User: The target is the Aconitase A/isopropylmalate dehydratase small subunit swivel domain-containing protein.

Target sequence: MIKLGNNVSTDEILPGGNDVLPLRSNIPAISEYTFRAVDPGFASRAKLKGGGLIVAGENYGQGSSREHAAIAPMYLGIKAVIALSYARIHEANLVNFGIPPLRFLDPADYAGVQQGDVIVIEHVREPLEQGLPLVATNQTRQRPYRLNHTLSPRQLDMLLAGGLVPFLRSLKHH

Starting binder sequence: MISSEELEAIVEVVDIMIEVEGLDKDDKQFFYSILYKWAKEAGDEKTQKKIKKIIKRRGLELIDL

This is the structural model for those sequences.
């Protein structure tokens, strides 16, 4: 898990400098740069734990439209993002790569999350399919967080298919 | 109806992933034809033009859906 503030840019998620641009076709290599400037240990922790969660404030993923800022977290096995709000293009890219862009139903719950907390979302697929709110459990603090989303029926179908490419393949066979 | 922001992200992802995913010509044409249909339904002329440029560059054709 990583707790981030407001206005986290796509460059903060995945740097676009000379070290990273030559690696764009090598997803395993670029994934090691995820949050490098903010939390240099994040990629290693995510690999060790077999995934993780991103917790962010307002306007997560603002800045240039960089799909690799969603691909790199996807490769690290990030299960979801929970934010106060999203930049629209980045929200769409999270969906494109099968990462649920979830929101705190109560914004005050964001303030209670601390770096290092163990947070779990036990039921994701079923609430998404049924149009029900999701719940994250902060196991460290013994607190539930009610979550929602603003996704269209198409975006939900994309998430449930595992992302954009699996979704488009399913349309061809339908 | 799909927003222009969502379409922009989708077209960019397909344009990148089409090289990586081992898609055949029929899959590629189907994907871009679906995106073109969504752009038409949304009235997104900018995205329609972008898709046509991509199709031409890649030697593909839009199919009737």
């Amino acid at each position: 898990m990583i707790k981030l503030g407001n206005n986290v840019s796509t460059d903060e998620i995945l740097p676009g400098g000379n070290d990273v641009l030559p690696l764009r076709s090598n997803i395993p290599a670029i994934s090691e740069y995820t949050f490098r400037a903010v939390d240099p240990g994040f990629a290693s922790r995510a690999k060790l734990k077999g995934g993780g969660l991103i917790v962010a404030g307002e306007n997560y993923g603002q800045g240039s439209s960089r799909e690799h800022a969603a691909i790199a977290p996807m490769y690290l096995g990030i299960k979801a993002v929970i934010a106060l709000s999203y930049a629209r293009i980045h929200e769409a890219n999270l969906v494109n790569f099968g990462i649920p862009p979830l929101r705190f139903l109560d914004p005050a719950d964001y303030a209670g999350v601390q770096q290092g907390d163990v947070i779990v979302i036990e039921h994701v697929r079923e609430p998404l399919e049924q149009g029900l709110p999701l719940v994250a459990t902060n196991q460290t603090r013994q607190r539930p967080y009610r979550l929602n989303h603003t996704l269209s029926p198409r975006q939900l179908d994309m998430l449930l298919a595992g992302g954009l490419v699996p979704f488009l393949r399913s349309l061809k066979h339908h | 109806m799909i927003s222009s922001e969502e379409l922009e992200a989708i077209v960019e992802v397909v344009d990148i992933m089409i090289e990586v995913e081992g898609l055949d010509k029929d899959d590629k044409q189907f994907f871009y034809s679906i995106l073109y249909k969504w752009a038409k339904e949304a009235g997104d002329e900018k995205t329609q033009k972008k898709i046509k440029k991509i199709i031409k560059r890649r030697g593909l054709e839009l199919i009737d859906l």

Reply: All structures and binding changes here are computed predictions, not measurements.

User: The first mutant puts proline in place of the binder's Ser3, a loop residue with no lasting target contact. How is it predicted to bind compared with the start?

Reply: It is predicted to bind more tightly and becomes the current lead. Pro3 makes no lasting contact here either, though the binder's Glu12 now rests against the target's Glu67. Proline restricts the backbone, so it may steady the entrance to the first helix.

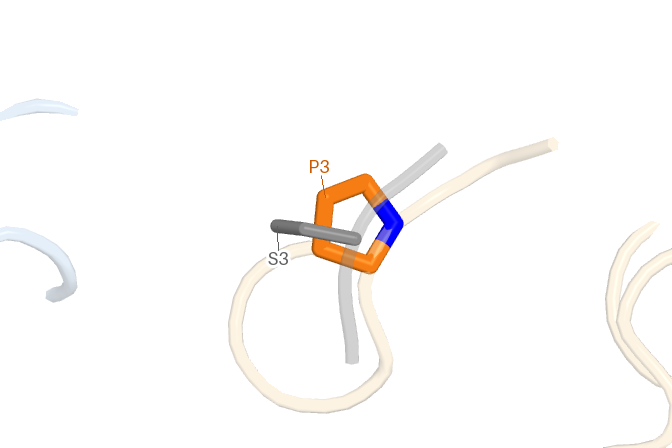
Proline (orange) in place of Ser3 (gray), with no target residue, otherwise blue, near enough to draw. Throughout, dashed lines are the polar contacts of just the one model drawn; the text counts only contacts that most of the models share.

User: Ala9, in the binder's first helix, grazes the target's Glu67, Ile89, Asn93 and Asn96. With asparagine in its place, is predicted binding up, down or flat?

Reply: Flat, so alanine stays. Asn9 meets the target's Ile89 and hydrogen-bonds to Asn93, while the binder's Glu6 loses the target's Gln155. The new bond may only repay the cost of taking an amide out of water.

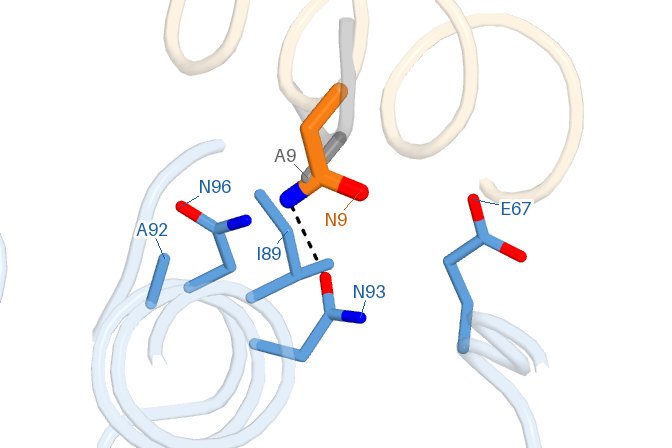
Asparagine in place of Ala9, with the target's Glu67, Ile89, Asn93 and Asn96.

User: The binder's first-helix Ile16 touches the target's Glu67, and its second-helix Asp27 forms salt bridges with the target's Arg169 and Lys172. Do leucine in place of Ile16 and asparagine in place of Asp27 make a weaker predicted binder?

Reply: No, the prediction is a stronger one, and both join Pro3 in the current lead. Leu16 lies against the target's Glu67, His68 and Ile71, and Asn27 hydrogen-bonds to the target's Lys172. The binder's Glu21 takes over the salt bridge to Arg169, and its Ile34 meets the target's Leu168. Leucine may fit the target helix better, but neither substitution is tested alone, so the credit cannot be divided.

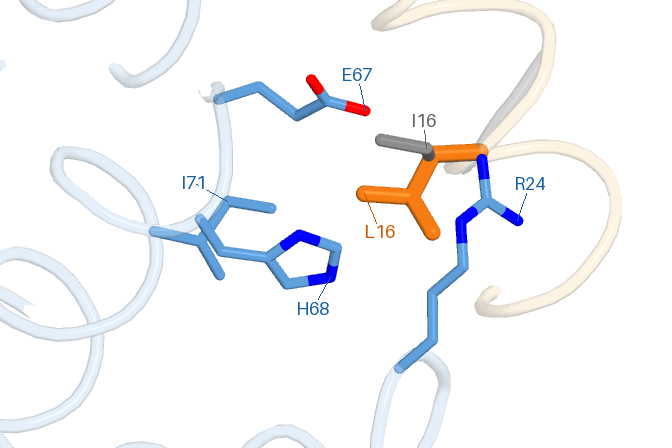
Leucine in place of Ile16, with the target's Arg24, Glu67, His68 and Ile71.

User: The binder's Ala9 skims the target's Ile89, Asn93 and Asn96, while its second-helix Phe31 covers the target's Val165, Leu168 and Arg169. Any predicted penalty from serine in place of Ala9 and tyrosine in place of Phe31?

Reply: Yes, a penalty is predicted, and neither is kept. Ser9 hydrogen-bonds to Asn93, while Tyr31 holds Leu168 and Arg169 but loses Val165. A hydroxyl may suit that largely hydrophobic patch poorly, though either substitution could be responsible.

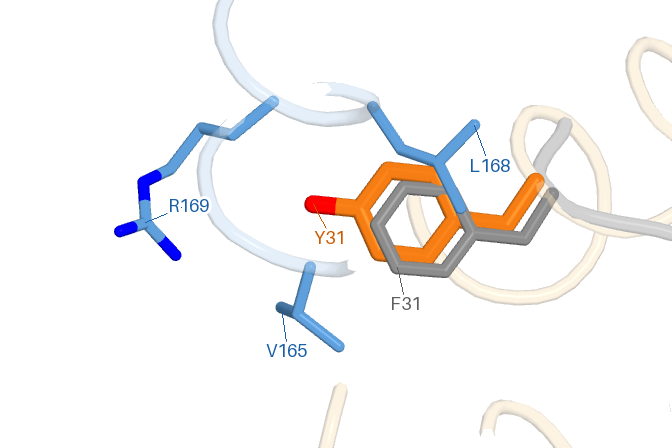
Tyrosine in place of Phe31, with the target's Val165, Leu168 and Arg169.

User: The binder's first-helix Glu21 pairs with the target's Arg169, and its second-helix Asp26 just reaches the target's Lys172. Would asparagine in place of Glu21 and isoleucine in place of Asp26 tighten or loosen the modelled grip?

Reply: Loosen it greatly, so the current lead stands. The mutant cannot be placed reliably on the target. Removing acidic side chains beside a basic patch is a plausible cause, but there are no dependable contacts to confirm it.

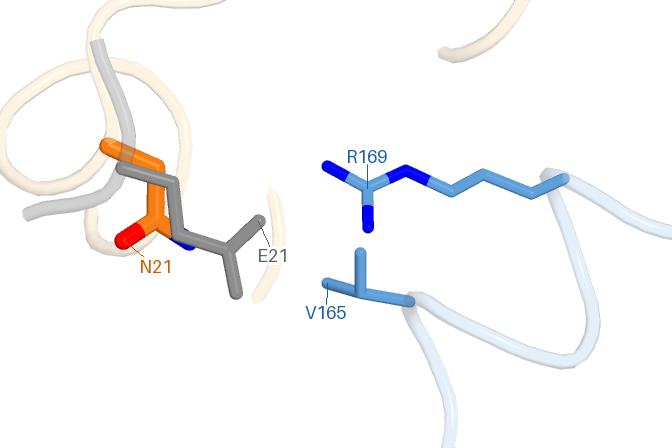
Asparagine in place of Glu21, with the target's Val165 and Arg169.

User: The binder's first-helix Ile10 sits on the target's Met158 and Leu164, and its second-helix Phe30 on the target's Leu171 and Lys172. How does a mutant with valine in place of Ile10 and glutamine in place of Phe30 compare?

Reply: It is predicted to bind far more weakly than the current lead. Val10 retains only Leu164, and Gln30 only Lys172. Both give up hydrophobic contact, which probably explains the loss, in unknown shares.

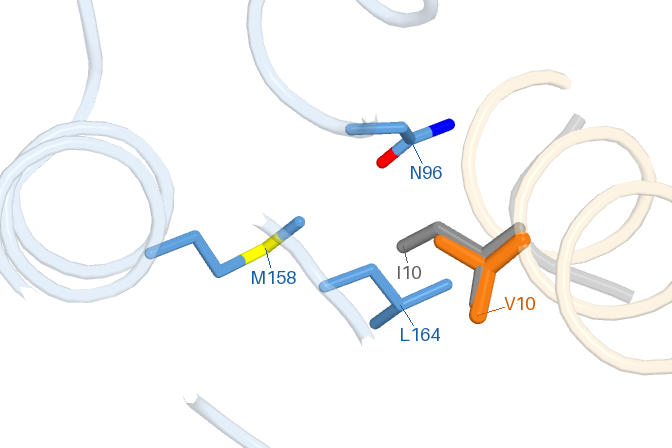
Valine in place of Ile10, with the target's Asn96, Met158 and Leu164.

User: Glu12, in the binder's first helix, lies near the target's Glu67, another negative charge. With asparagine in its place, is computed binding up, down or flat?

Reply: Flat, and glutamate stays. Asn12 only brushes Glu67. Removing the like charge brings no clear gain, suggesting that the repulsion costs little, perhaps because water screens it.

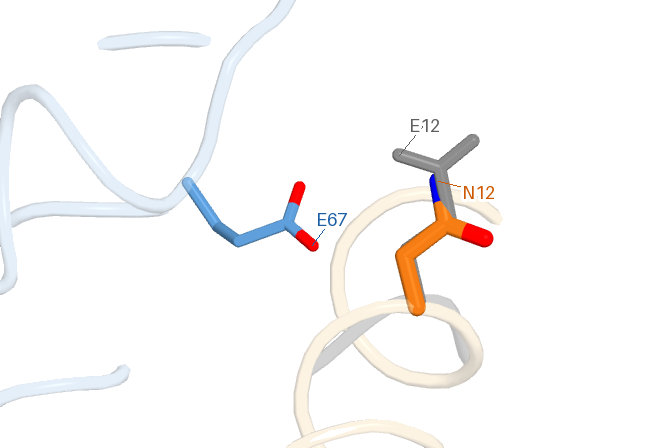
Asparagine in place of Glu12, with the target's Glu67.

User: Glu6, early in the binder's first helix, leans on the target's Gln155. Is asparagine in its place expected to weaken binding?

Reply: Yes, predicted binding is much weaker. Asn6 touches the target's Ala92 instead. The binder's Glu5 also loses the target's Ile89, and its Phe31 loses the target's Val165. Glutamate's reach or charge may help seat the whole binder.

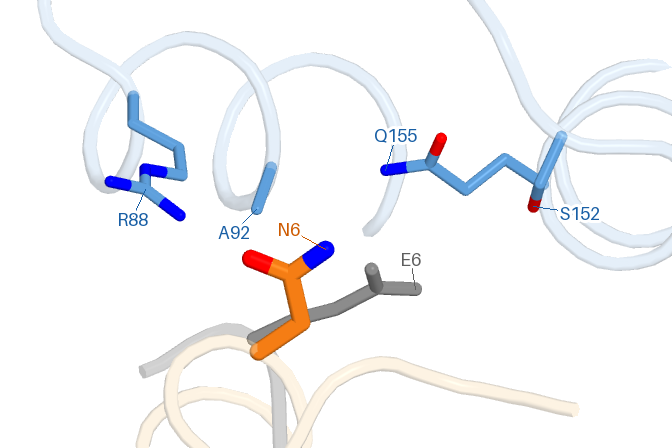
Asparagine in place of Glu6, with the target's Arg88, Ala92, Ser152 and Gln155.

User: In the binder's first helix, Glu5 touches the target's Ile89, and Val13 nestles among the target's Asn96, Phe97 and Leu164. Any predicted penalty from valine in place of Glu5 and tyrosine in place of Val13?

Reply: Yes, a large one, with no trustworthy bound arrangement. Tyrosine may be too bulky for valine's site, but this pair cannot separate that from the loss of Glu5.

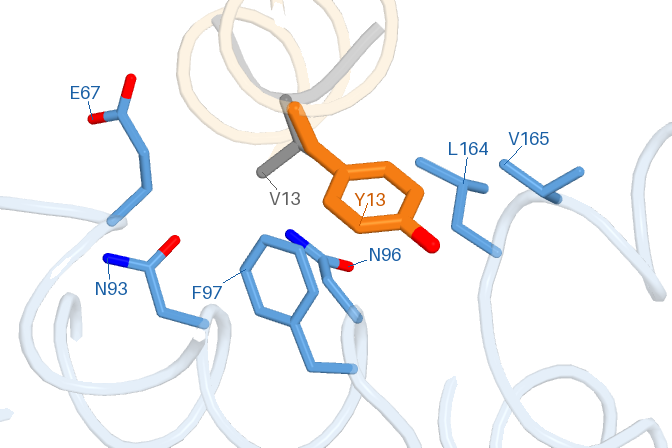
Tyrosine in place of Val13, with target residues including Asn96, Phe97, Leu164 and Val165.

User: The binder's Ala9 lightly touches the target's Ile89, Asn93 and Asn96, and its Glu21 bridges to the target's Arg169. Would methionine in place of Ala9 and isoleucine in place of Glu21 tighten or loosen the predicted grip?

Reply: Loosen it. Met9 extends to the target's Ser65, and Ile21 trades the salt bridge for contact with the target's Val165. The binder's Glu6 moves from the target's Gln155 to Ala92. The lost charge pair, crowding by methionine, or both may outweigh the new contacts.

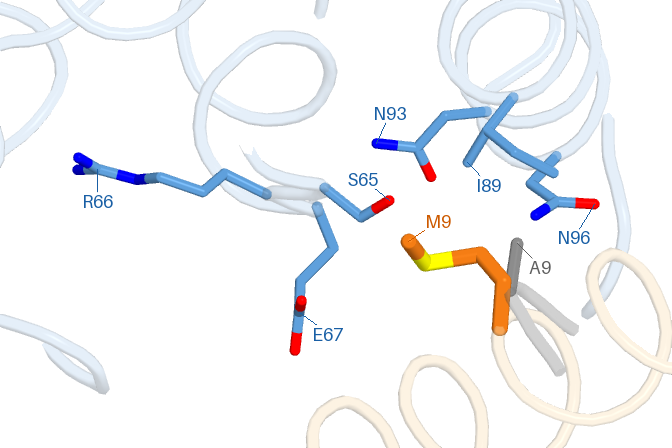
Methionine in place of Ala9, with target residues including Ser65, Ile89, Asn93 and Asn96.

User: How does methionine in place of the binder's Glu5, which rests on the target's Ile89, compare with the current lead?

Reply: It is expected to bind far more weakly. Met5 keeps Ile89 and adds the target's Arg88, so the contacts do not explain the drop. A negative charge near that arginine may matter even without a salt bridge.

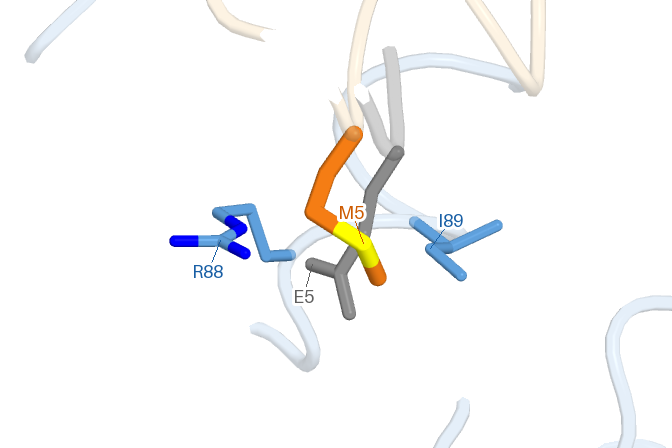
Methionine in place of Glu5, with the target's Arg88 and Ile89.

User: Ile34, in the binder's second helix, presses against the target's Leu168. With aspartate in its place, is predicted binding up, down or flat?

Reply: Sharply down, and the binder's position on the target becomes uncertain. Aspartate would put a charge against a hydrophobic side chain, probably shedding water with nothing to compensate.

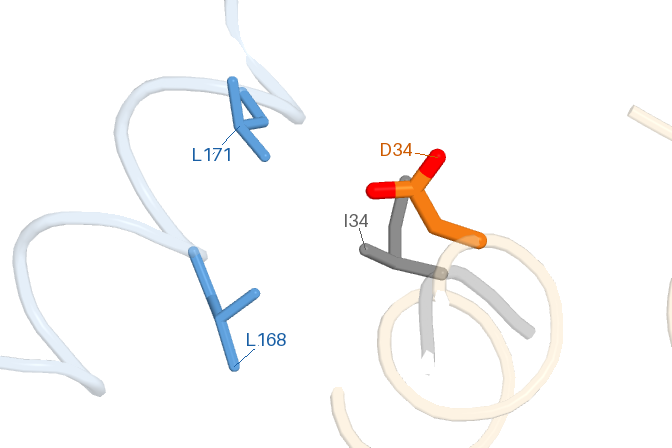
Aspartate in place of Ile34, overlaid on the earlier design's pose, with the target's Leu168 and Leu171.

User: Does lysine in place of the binder's Ala9, with its glancing contacts to the target's Ile89, Asn93 and Asn96, make a weaker predicted binder?

Reply: Yes, far weaker in the prediction. Lys9 touches the target's Ile89 and Ser65 and hydrogen-bonds to the Ser65 backbone. Since asparagine is tolerated here, the likely problem is fitting a long, charged side chain into limited space.

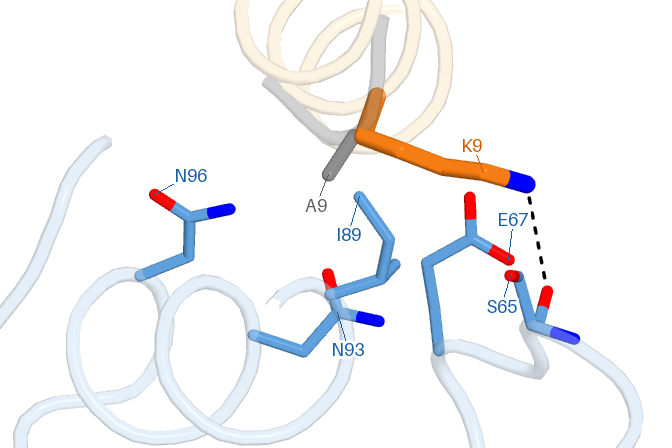
Lysine in place of Ala9, with target residues including Ser65, Glu67 and Ile89.

User: The binder's Ile10 contacts the target's Met158 and Leu164, and its Ile34 the target's Leu168. Any predicted penalty from leucine in place of Ile10 and valine in place of Ile34?

Reply: None is predicted, and no bonus either, so both isoleucines stay. Leu10 keeps only Leu164, and Val34 keeps Leu168. The binder's Val14 loses Leu164, while its Glu6 exchanges the target's Gln155 for salt bridges with Arg88 and Arg154. Preserving hydrophobic character probably limits the damage, and gains and losses may cancel.

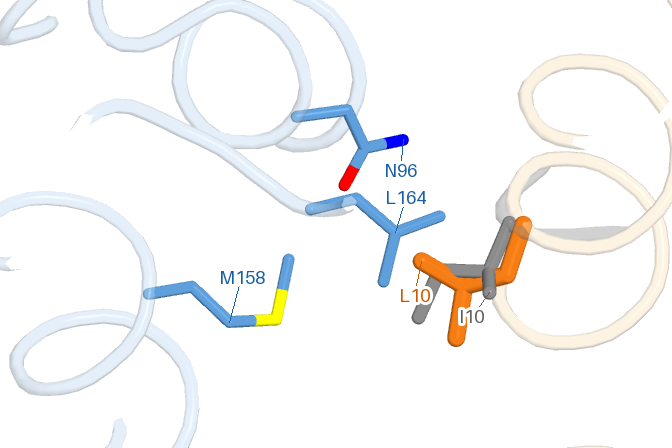
Leucine in place of Ile10, with the target's Asn96, Met158 and Leu164.

User: In the current lead, Pro3 rests on the target's Arg88, and Ile34 on the target's Leu168. Would alanine in place of Pro3 and tyrosine in place of Ile34 tighten or loosen the modelled grip?

Reply: Loosen it. Ala3 hardly reaches Arg88, although Tyr34 spans the target's Leu168 and Leu171. Losing proline's rigidity would be consistent with its earlier benefit, but the bulky tyrosine could also contribute.

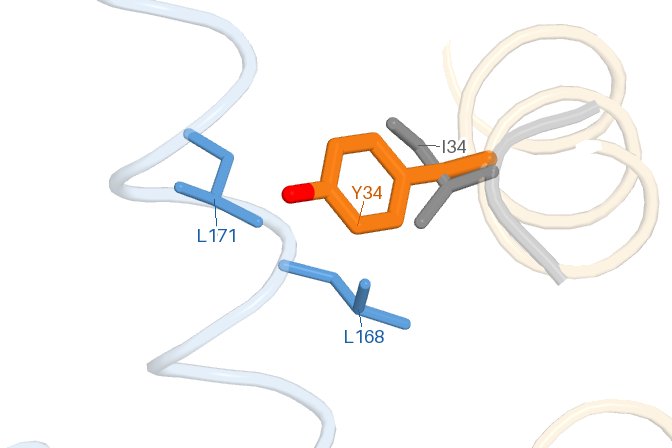
Tyrosine in place of Ile34, with the target's Leu168 and Leu171.

User: In the binder's first helix, Glu6 meets the target's Gln155, and Val20 grazes the target's Ser25 and Ile27. How does a mutant with threonine in place of Glu6 and arginine in place of Val20 compare?

Reply: Its predicted binding is far weaker than the current lead's, with no reliable placement. Threonine lacks glutamate's reach and charge and favors helices less, while arginine may crowd the target. Either could be the cause.

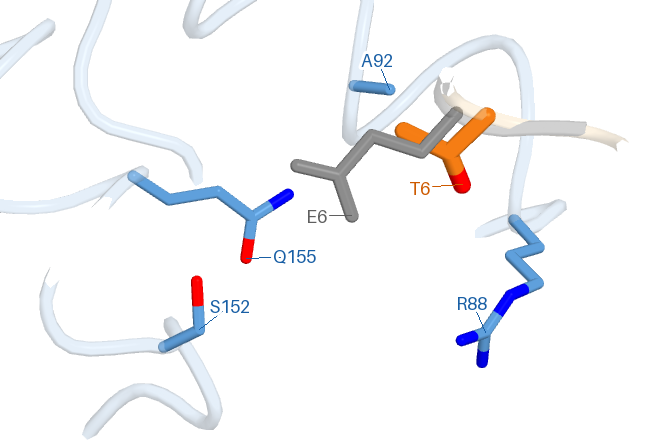
Threonine in place of Glu6, overlaid on the earlier design's pose, with the target's Arg88, Ala92, Ser152 and Gln155.

User: The binder's Glu5 touches the target's Ile89, and its Glu21 pairs with the target's Arg169. With leucine in place of Glu5 and histidine in place of Glu21, is computed binding up, down or flat?

Reply: Far down. Leu5 only skims Ile89, and His21 finds no lasting partner. The blame cannot be split, but every mutant that replaces either glutamate fares worse, suggesting that both charges are useful.

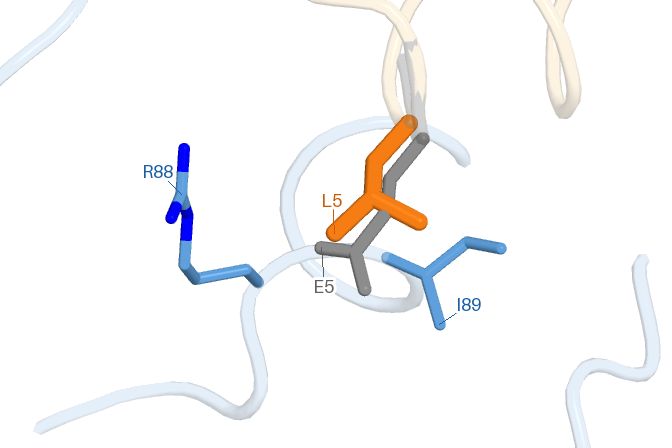
Leucine in place of Glu5, with the target's Arg88 and Ile89.

User: The binder's Glu6 contacts the target's Gln155, and its Phe31 the target's Val165, Leu168 and Arg169. Are aspartate in place of Glu6 and valine in place of Phe31 expected to weaken binding?

Reply: Yes, greatly, and the modelled binder shifts. Asp6 has no stable contact, and Val31 loses Val165. The binder's Val14 and Glu21 now reach Val165 and its Met17 finds the target's Met74, but its Glu5 and Val13 leave the target's Ile89 and Asn96, respectively. Both replacements are shorter, so keeping charge or hydrophobicity may not suffice without reach.

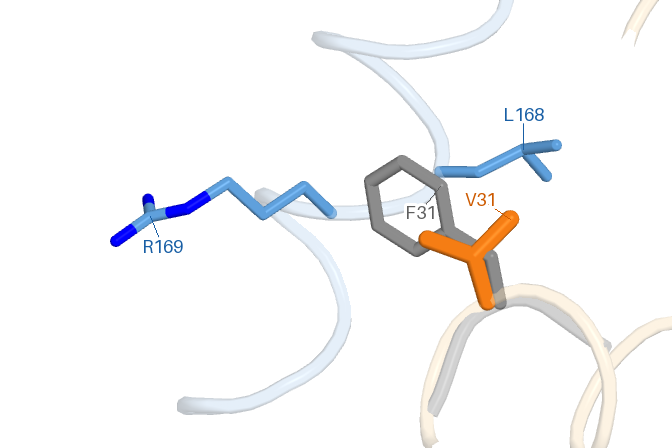
Valine in place of Phe31, with the old binder overlaid on the new pose beside the target's Leu168 and Arg169.

User: Any predicted penalty from tyrosine alone in place of the binder's Val13, which sits against the target's Asn96, Phe97 and Leu164?

Reply: Yes, a heavy one is predicted. Tyr13 keeps those neighbors, adds the target's Val165, and hydrogen-bonds to the backbones of Asn96 and Val165. The binder's Ala9 backbone also bonds to Asn96, but its Val14 loses Leu164. The added contacts do not explain the drop, though the large ring may disturb a snug fit. Tyrosine alone could therefore account for the earlier loss when it is paired with Val5.

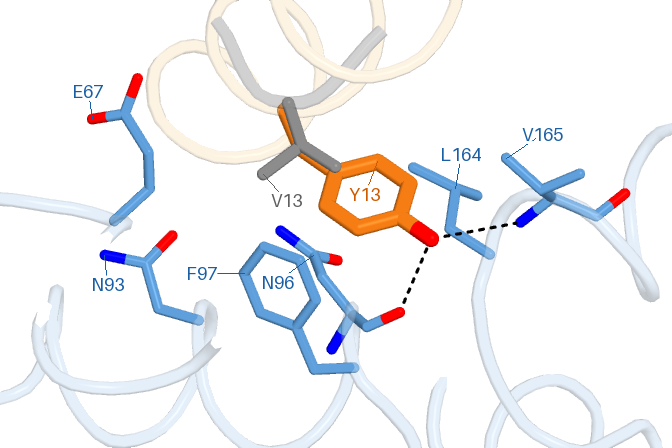
Tyrosine in place of Val13, with target residues including Asn96, Phe97, Leu164 and Val165.

User: Which design is best overall?

Reply: The one with proline in place of Ser3, leucine in place of Ile16 and asparagine in place of Asp27. It is predicted to bind far better than the start, with a confidently modelled interface.

Final binder sequence: MIPSEELEAIVEVVDLMIEVEGLDKDNKQFFYSILYKWAKEAGDEKTQKKIKKIIKRRGLELIDL

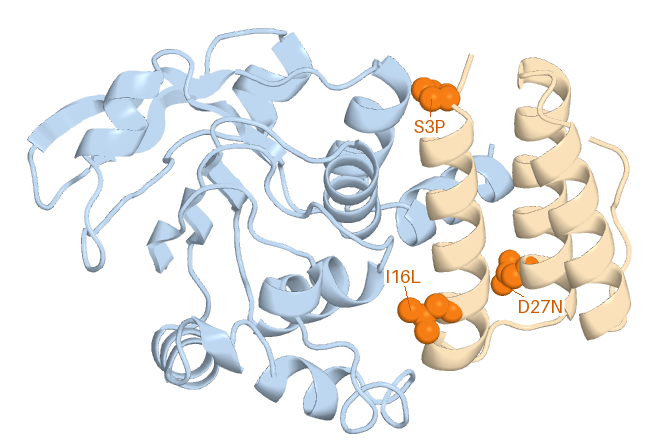
The final complex, with the target pale blue, the binder pale orange and the side chains that differ from the start as orange spheres.

User: What does this target want from a binder?

Reply: The predictions favor a closely fitted hydrophobic face. The binder's Ile10, Val13, Val14 and Met17 cover the target's Phe97, Met158, Leu164 and Val165, while the binder's Phe30, Phe31, Ile34 and Trp38 cover the patch around the target's Phe167, Leu168 and Leu171. Binder positions 30 and 31 appear to suit phenylalanine, and positions 10 and 34 aliphatic side chains.

Around that face, they favor the binder's Pro3, Leu16 together with Asn27, and glutamates at positions 5, 6 and 21. The last pairs with the target's Arg169, though its evidence comes only from combined substitutions. Asparagine is tolerated at binder positions 9 and 12.

In the binder, the predictions argue against long side chains at position 9, tyrosine at 13, aspartate at 34, and shortening or neutralizing those glutamates. Extra hydrogen bonds do not appear to make up for a side chain that fits poorly.